Engineer: A phenylalanine on one of the target's helices marks the edge of this site, which runs on across strands carrying methionines, arginines and acidic residues. The target is a bacterial ACT domain-containing protein, and the binder is a two-helix minibinder of 73 residues.

Target sequence: MLILTAVGPDKPGMAHALAQILFESGCNIEDTTMTRLSGQFSMILVVEPPAAVTAEELTMRTGALRLSHGLVVDVVEAIESPTELEEAPRYMLTAYGPENTGLLARLTGVLSELQVNVTDVQTRVASAGTVYVMFLEVELPSGLSREVLESKLQQSAPDLQVSLRAIDEETL

Starting binder: DFDDFFEAFDDWYSDLWDEFEEILDEFVDAIDNNGDFEDVFEEVADDYVRLKYLFRRGRRDFRRALRELRRRR

Backbone model:
């Protein structure tokens, strides 16, 4: 099982170009996710290659996409994680405060100390560049309540306005 | 076929992402207009959660369709 990561300009055909190489290589795409940021496209794929196709071979085959599409692809062997990922409560965390260097690093530093996993990050600048807005998707470990998380964030980053909303697949 | 499938997926994904960007922009605009953070957060949070669900569902449907395409080889 291999993990591929791809980053390049957000233009039509980027996901297709990568998927085509994988398909022609006999790979099975087991899972994928994509995101967009500031005119950039990124993609993570879980791939099962045929026995004859190595990570090095896929690196070589996908490497051409840098010149043809501006797409940078990295290929690594998958590390078995605990795989019980869907068990953790997930939250939308939004924060905003004065624009300065390191706000995201401070926020994620607090999250790391509390063993909170960050699964998505979106940021914006508002008010003519004076306000920084952050949108995170996070997974809380067992035993950590949203109230404790909110309290710790208030203590460690009192210059941020923070809110949390539970993400529930059934709300839709 | 394979090409048509990925083109449709790319189009769907781009459309959903554009809607997601609009929701994030709505939050920012409300802050710029001196909106109360809690009121703004509650207003857009339902849409945010809905879009995250649609992203996950679309990814699941994509995986299923890829398995079907591979079986036809």
């Amino acid at each position: 099982m291999l993990i591929l990561t791809a980053v390049g300009p957000d233009k039509p055909g980027m996901a297709h170009a990568l998927a085509q190489i994988l398909f022609e290589s006999g790979c099975n795409i087991e899972d994928t996710t994509m995101t967009r940021l500031s005119g950039q496209f990124s993609m993570i794929l879980v791939v099962e290659p045929p026995a004859a196709v190595t990570a090095e071979e896929l690196t070589m085959r996908t490497g051409a996409l840098r010149l043809s599409h501006g797409l940078v692809v990295d290929v690594v062997e998958a590390i078995e994680s605990p795989t019980e990922l869907e068990e953790a409560p997930r939250y939308m965390l939004t924060a905003y405060g004065p624009e300065n260097t390191g706000l995201l690093a401070r926020l994620t530093g607090v999250l790391s100390e509390l063993q909170v996993n960050v699964t998505d990050v979106q940021t914006r600048v508002a008010s003519a560049g004076t306000v920084y807005v952050m949108f995170l998707e996070v997974e809380l470990p067992s035993g950590l309540s949203r109230e404790v998380l909110e309290s710790k964030l208030q203590q460690s980053a009192p210059d941020l306005q923070v809110s949390l909303r539970a993400i529930d697949e059934e709300t839709l | 076929d394979f090409d048509d499938f990925f083109e449709a997926f790319d189009d769907w994904y781009s459309d959903l992402w554009d809607e997601f960007e609009e929701i994030l922009d709505e939050f920012v605009d409300a802050i710029d207009n001196n909106g109360d953070f809690e009121d703004v957060f509650e207003e857009v949070a339902d849409d945010y959660v809905r879009l995250k669900y649609l992203f996950r569902r679309g990814r699941r449907d994509f995986r299923r369709a890829l398995r079907e395409l591979r079986r036809r080889r």

Analyst: All the structures and changes in binding here come from computation, and none is measured. Each design is compared with the parent sequence, meaning the best one so far.

Engineer: What does glutamine do in place of Glu21, which forms a salt bridge from the binder's first helix to the target's Arg124?

Analyst: Predicted binding is stronger, and this becomes the parent sequence. Gln21 hydrogen bonds to the target's Gln122 as well as Arg124. An amide both donates and accepts hydrogen bonds, which may suit this pair better than a charge does.

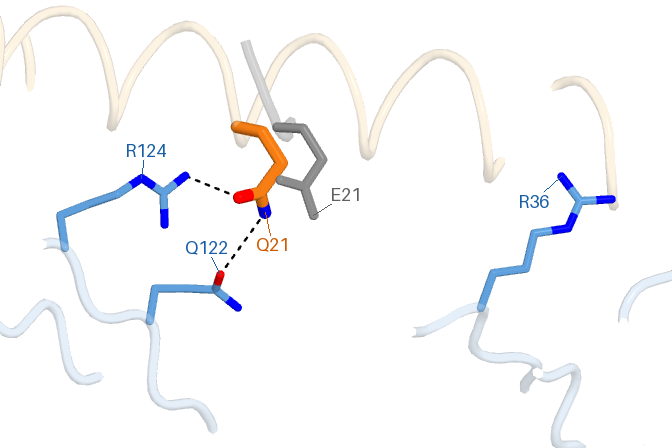
Glutamine (orange) in place of Glu21 (gray), with the target's Arg36, Gln122 and Arg124 in blue. These views use one predicted model apiece and draw its polar contacts as dashes; the text counts only contacts that most of the models share.

Engineer: On the same helix, Tyr13 rests against the target's Met34 and hydrogen bonds to its backbone. What about glutamine there?

Analyst: Predicted binding is about the same, so the parent sequence stands. Gln13 only grazes the target's Thr32, Thr33 and Met34, which suggests the tyrosine's contacts add little.

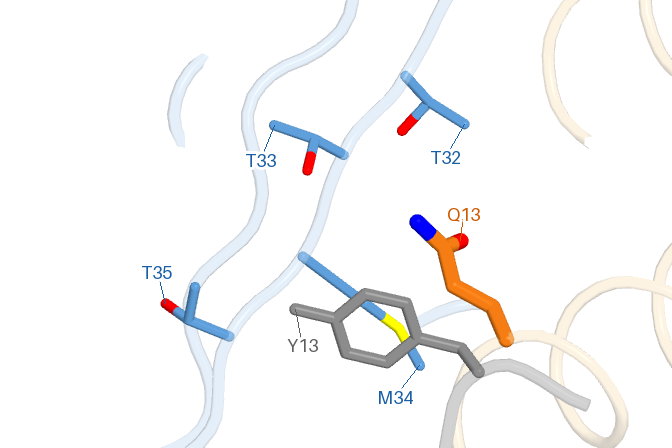
Glutamine in place of Tyr13, beside target residues Thr32 to Thr35.

Engineer: And glutamate in place of Asp32, which hydrogen bonds to the side chain and backbone of the target's Ser127?

Analyst: No real change in affinity is expected, and aspartate stays. Glu32 keeps the backbone bond and leans on the target's Ala126, perhaps an even trade for the lost side-chain bond.

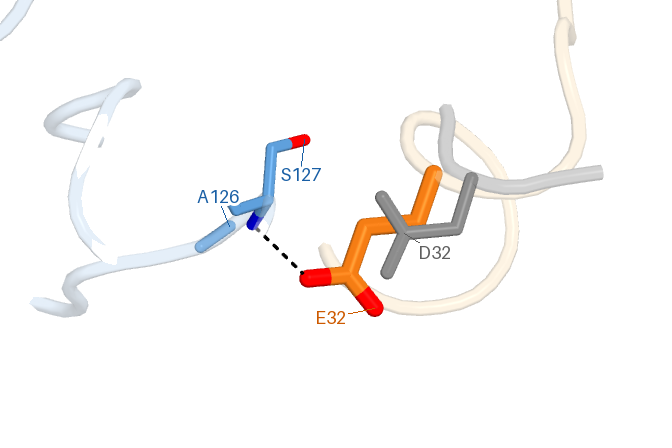
Glutamate in place of Asp32, with the target's Ala126 and Ser127.

Engineer: In the binder's second helix, Tyr48 lies against the target's Met92. How does leucine fare there?

Analyst: That mutation is expected to reduce affinity and is dropped. Leu48 hardly reaches Met92. Methionine packs well against aromatic rings, and the shorter side chain probably leaves that surface poorly covered.

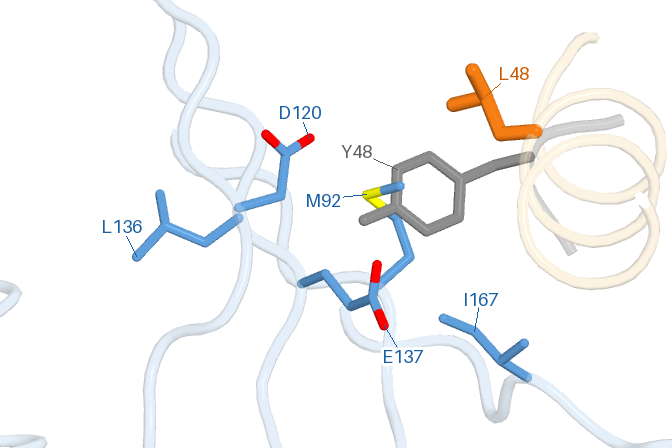
Leucine in place of Tyr48, with the target's Met92 and nearby Asp120, Glu137 and Ile167.

Engineer: Suppose phenylalanine goes in place of Tyr53, which contacts the target's Leu172.

Analyst: Predicted binding holds level, and tyrosine remains. Phe53 makes the same contact, so the hydroxyl appears dispensable.

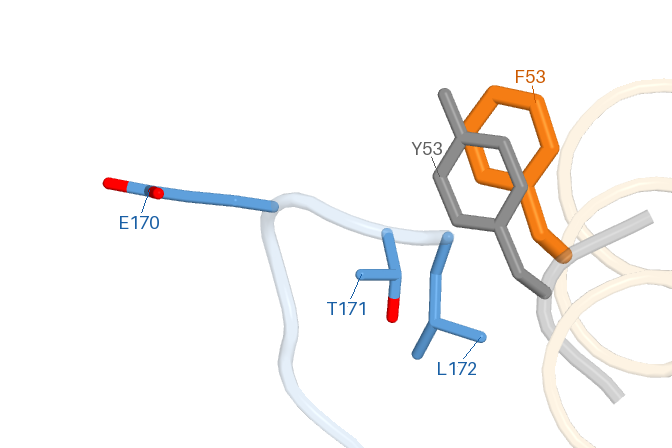
Phenylalanine in place of Tyr53, near the target's Glu170, Thr171 and Leu172.

Engineer: The binder's Ala45 sits against the target's Arg165. What happens with glutamate in its place?

Analyst: Predicted binding is much weaker, so alanine stays. Yet Glu45 forms a salt bridge with Arg165, hydrogen bonds to the target's Ser163 and touches its Met92. Those contacts don't explain the loss. Possibly a larger, polar group is costly to bury where the helix lies close to the target.

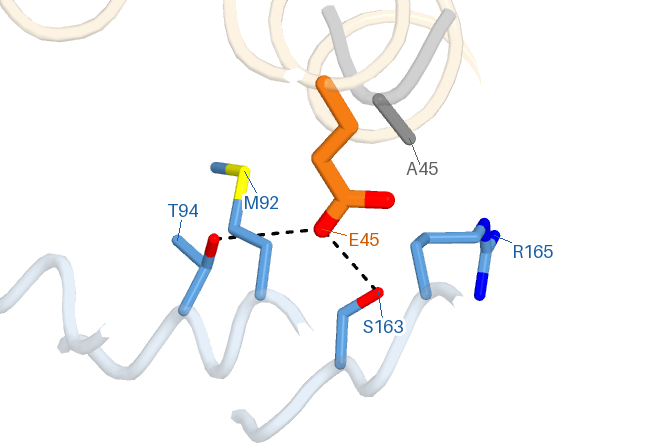
Glutamate in place of Ala45, among the target's Met92, Thr94, Ser163 and Arg165.

Engineer: The binder's Lys52 makes salt bridges with the target's Asp120 and Glu137, and packs against Glu137 and Ile167. What about tyrosine?

Analyst: It is expected to reduce affinity sharply and is not kept. The complex has no reliable predicted arrangement, so the new contacts are unknown. Removing the positive charge between those acids is a plausible cause.

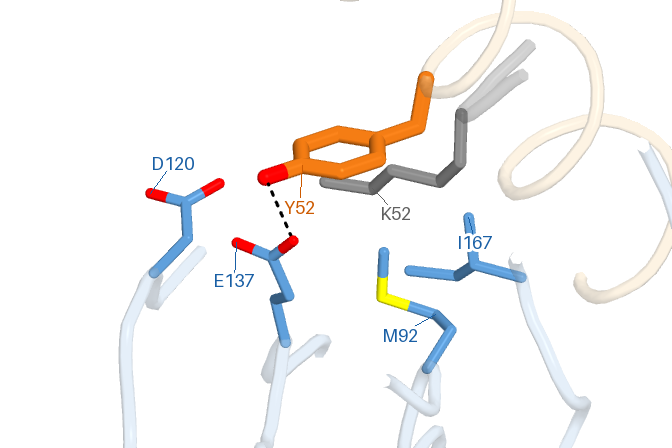
Tyrosine in place of Lys52, with the target's Met92, Asp120, Glu137 and Ile167.

Engineer: What about leucine in place of Asp32, the binder's hydrogen-bonding partner for the target's Ser127?

Analyst: Predicted binding is essentially unchanged, as is the parent sequence. Leu32 lies against the target's Ala126 and Ser127 without hydrogen bonding. This end of the helix seems to accept acidic and hydrophobic side chains alike.

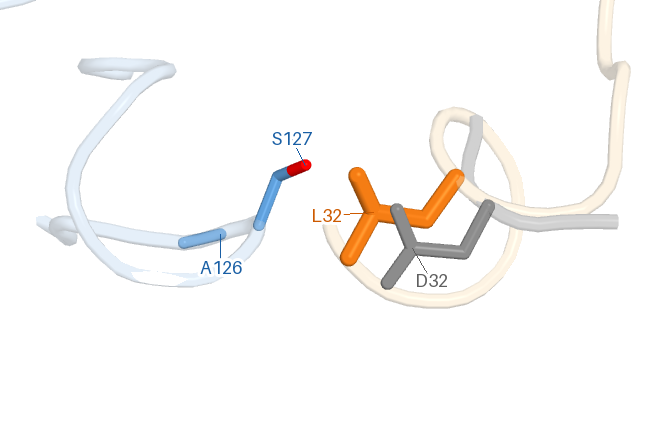
Leucine in place of Asp32, beside the target's Ala126 and Ser127.

Engineer: And phenylalanine in place of Lys52, which pairs with the target's Asp120 and Glu137?

Analyst: Far weaker binding is predicted, again without a trustworthy placement of the binder, and lysine stays. Neither ring supplies a positive charge, though their bulk could also be at fault.

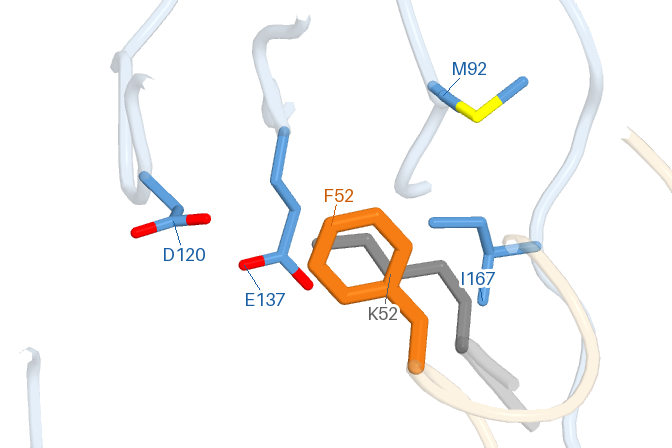
Phenylalanine in place of Lys52, with the target's Met92, Asp120, Glu137 and Ile167.

Engineer: Near the binder's N-terminus, Asp3 touches and hydrogen bonds to the target's His16. What does methionine do there?

Analyst: It is expected to enhance affinity, and it joins Gln21 in the parent sequence. Met3 lies along the target's His16, Ala19 and Gln20, while the binder's Glu7 takes over hydrogen bonding to His16. The flexible, nonpolar chain probably covers this helix face better, with the polar contact preserved nearby.

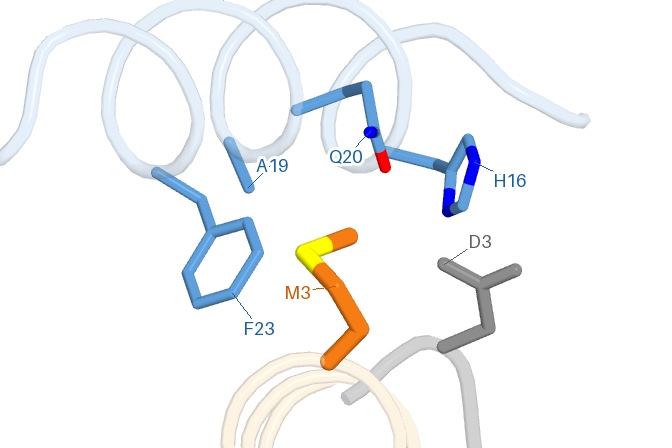
Methionine in place of Asp3, with the target's His16, Ala19, Gln20 and Phe23.

Engineer: The binder's Arg56 presses against the target's Arg90, positive charge beside positive charge. How does histidine compare?

Analyst: Predicted binding is weaker, so arginine remains. His56 still touches Arg90 and adds a hydrogen bond to the target's Glu137. Elsewhere, the binder's Phe20 loses contact with the target's Gln122, and Gln21 loses a backbone hydrogen bond to the target's Arg124. A shift in the binder's seating may outweigh any relief from repulsion.

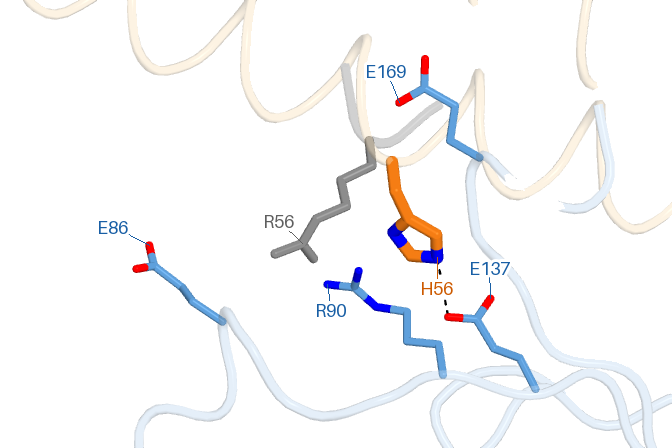
Histidine in place of Arg56, among the target's Glu86, Arg90, Glu137 and Glu169.

Engineer: What about glutamate in place of Phe2, which contacts the target's Phe23 and Ile29?

Analyst: Stronger binding is predicted, and Glu2 enters the parent sequence alongside Met3 and Gln21. It touches only Phe23, but the binder's Phe6 and Leu66 now reach that ring too. Removing the bulky side chain may let them settle in, and a negative charge generally suits the start of a helix.

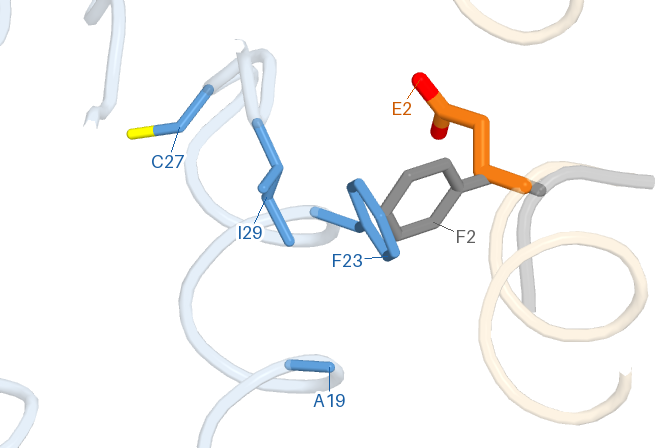
Glutamate in place of Phe2, near the target's Ala19, Phe23, Cys27 and Ile29.

Engineer: In this parent sequence, Tyr13 touches the target's Thr33 and Met34 and bonds to the Met34 backbone. What does glutamine do in its place now?

Analyst: Again, predicted binding hardly moves, and tyrosine is retained. Gln13 rests on Met34 without the hydrogen bond, so that bond looks optional in both backgrounds.

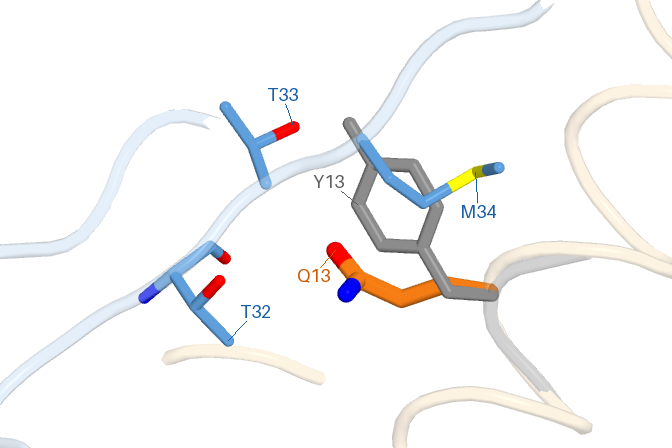
Glutamine in place of Tyr13, with the target's Thr32, Thr33 and Met34.

Engineer: And lysine in place of Arg59, which forms a salt bridge with the target's Asp31 and touches its Thr33?

Analyst: Expected affinity is similar, so the mutation is left out. Lys59 preserves the salt bridge and hydrogen bonds to the target's Thr33 and Thr32 backbone. Either positive side chain seems to serve.

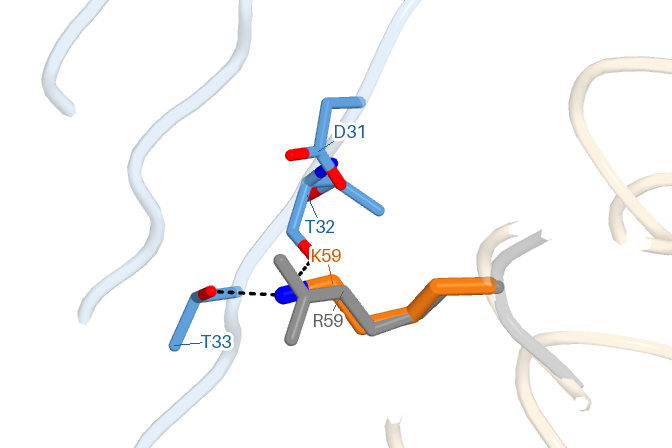
Lysine in place of Arg59, beside the target's Asp31, Thr32 and Thr33.

Engineer: What if asparagine goes in place of Ala45, against the target's Arg165?

Analyst: That is expected to reduce affinity greatly, and alanine stays. Asn45 contacts the target's Met92 and Arg165. Since it is neutral, negative charge cannot be the common cause of this result and glutamate's. Both are larger and more polar than alanine, and either property could be responsible.

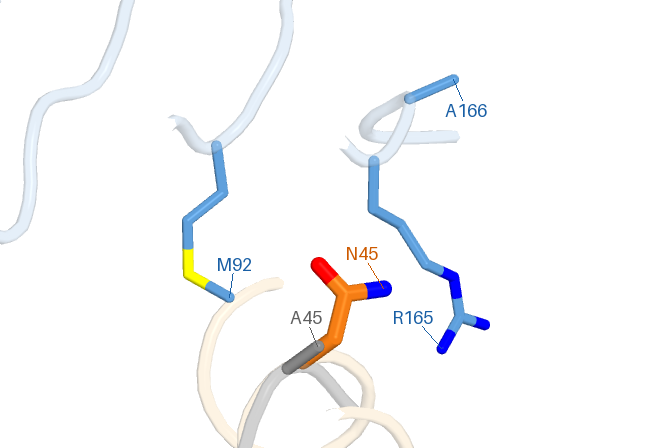
Asparagine in place of Ala45, with the target's Met92, Arg165 and Ala166.

Engineer: The binder's Arg63 lies against the target's Glu30. How about leucine there?

Analyst: Predicted binding is neither stronger nor weaker, and arginine remains. Leu63 spreads over the target's Ile29, Glu30 and Asp31, so a charge appears unnecessary here.

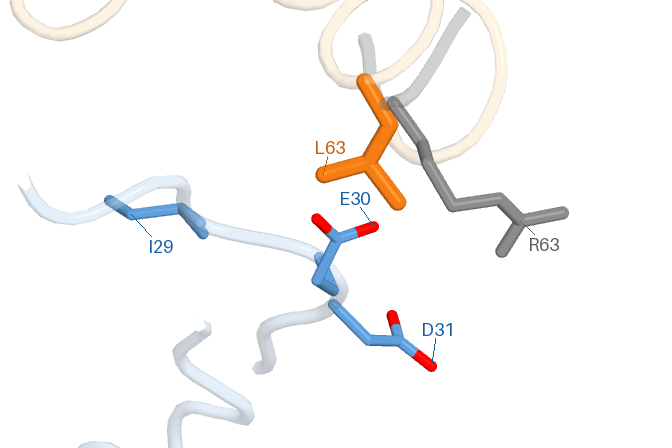
Leucine in place of Arg63, along the target's Ile29, Glu30 and Asp31.

Engineer: What about tryptophan in place of Gln21, which hydrogen bonds to the target's Gln122 and Arg124?

Analyst: Predicted binding is weaker, so glutamine stays. Trp21 lies against the target's Arg36 and Leu37 instead. That packing apparently fails to repay the lost hydrogen bonds.

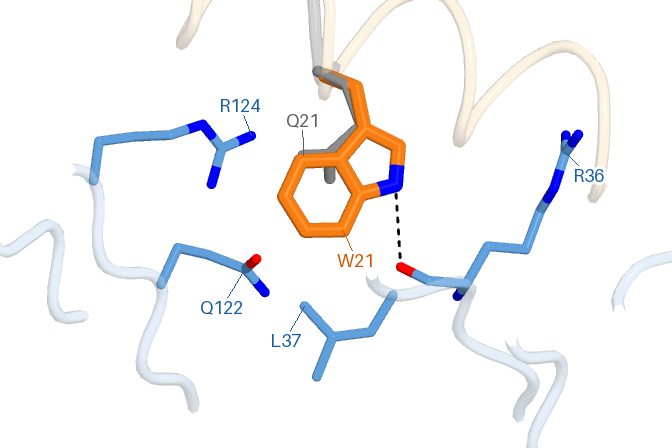
Tryptophan in place of Gln21, with the target's Arg36, Leu37, Gln122 and Arg124.

Engineer: And tyrosine in place of Met3, which now covers the target's His16, Ala19, Gln20 and Phe23?

Analyst: The mutation is expected to reduce affinity and is set aside. Tyr3 hydrogen bonds to His16 and still touches Gln20 and Phe23, but loses Ala19. Aspartate also bonded to His16 without reaching Ala19, so fitting against that small nonpolar patch may matter more than the bond.

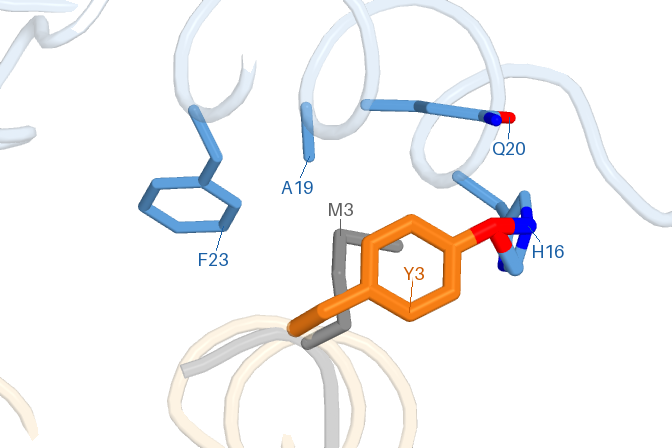
Tyrosine in place of Met3, against the target's His16, Ala19, Gln20 and Phe23.

Engineer: Which design comes out best overall?

Analyst: The one with glutamate in place of Phe2, methionine in place of Asp3 and glutamine in place of Glu21. Its predicted binding is much stronger than the starting binder's, and its interface is modelled with confidence.

Final binder: DEMDFFEAFDDWYSDLWDEFQEILDEFVDAIDNNGDFEDVFEEVADDYVRLKYLFRRGRRDFRRALRELRRRR

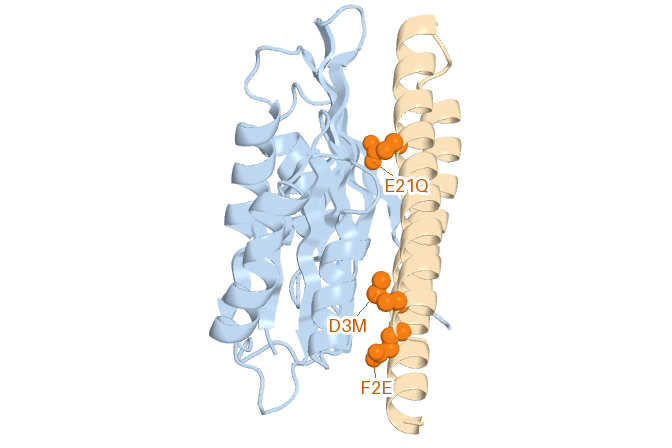
The whole final complex, with the target pale blue, the binder pale orange and the side chains that differ from the start as orange spheres.

Engineer: So what does this target want from a binder?

Analyst: On the binder's second helix, the predictions favor tiny alanine at 45 against the target's Arg165, aromatic tyrosine at 48 over its Met92, and positive lysine at 52 between its Asp120 and Glu137. Arginine is preferred to histidine at 56, despite the like charge nearby.

On the first helix, they favor a neutral amide at 21 for the target's Gln122 and Arg124, flexible methionine at 3 along its His16 and Ala19, and glutamate over phenylalanine at 2 beside its Phe23. The binder's Phe6, Leu24, Phe27 and Phe41 supply hydrophobic packing in the model, though no mutation tests them. Binder positions 13, 32, 53, 59 and 63 tolerate the substitutions tried.

The predictions argue most strongly against larger polar residues at 45 and aromatic rings at 52, and also against leucine at 48, tryptophan at 21 and tyrosine at 3. An added salt bridge or hydrogen bond does not by itself mean stronger predicted binding.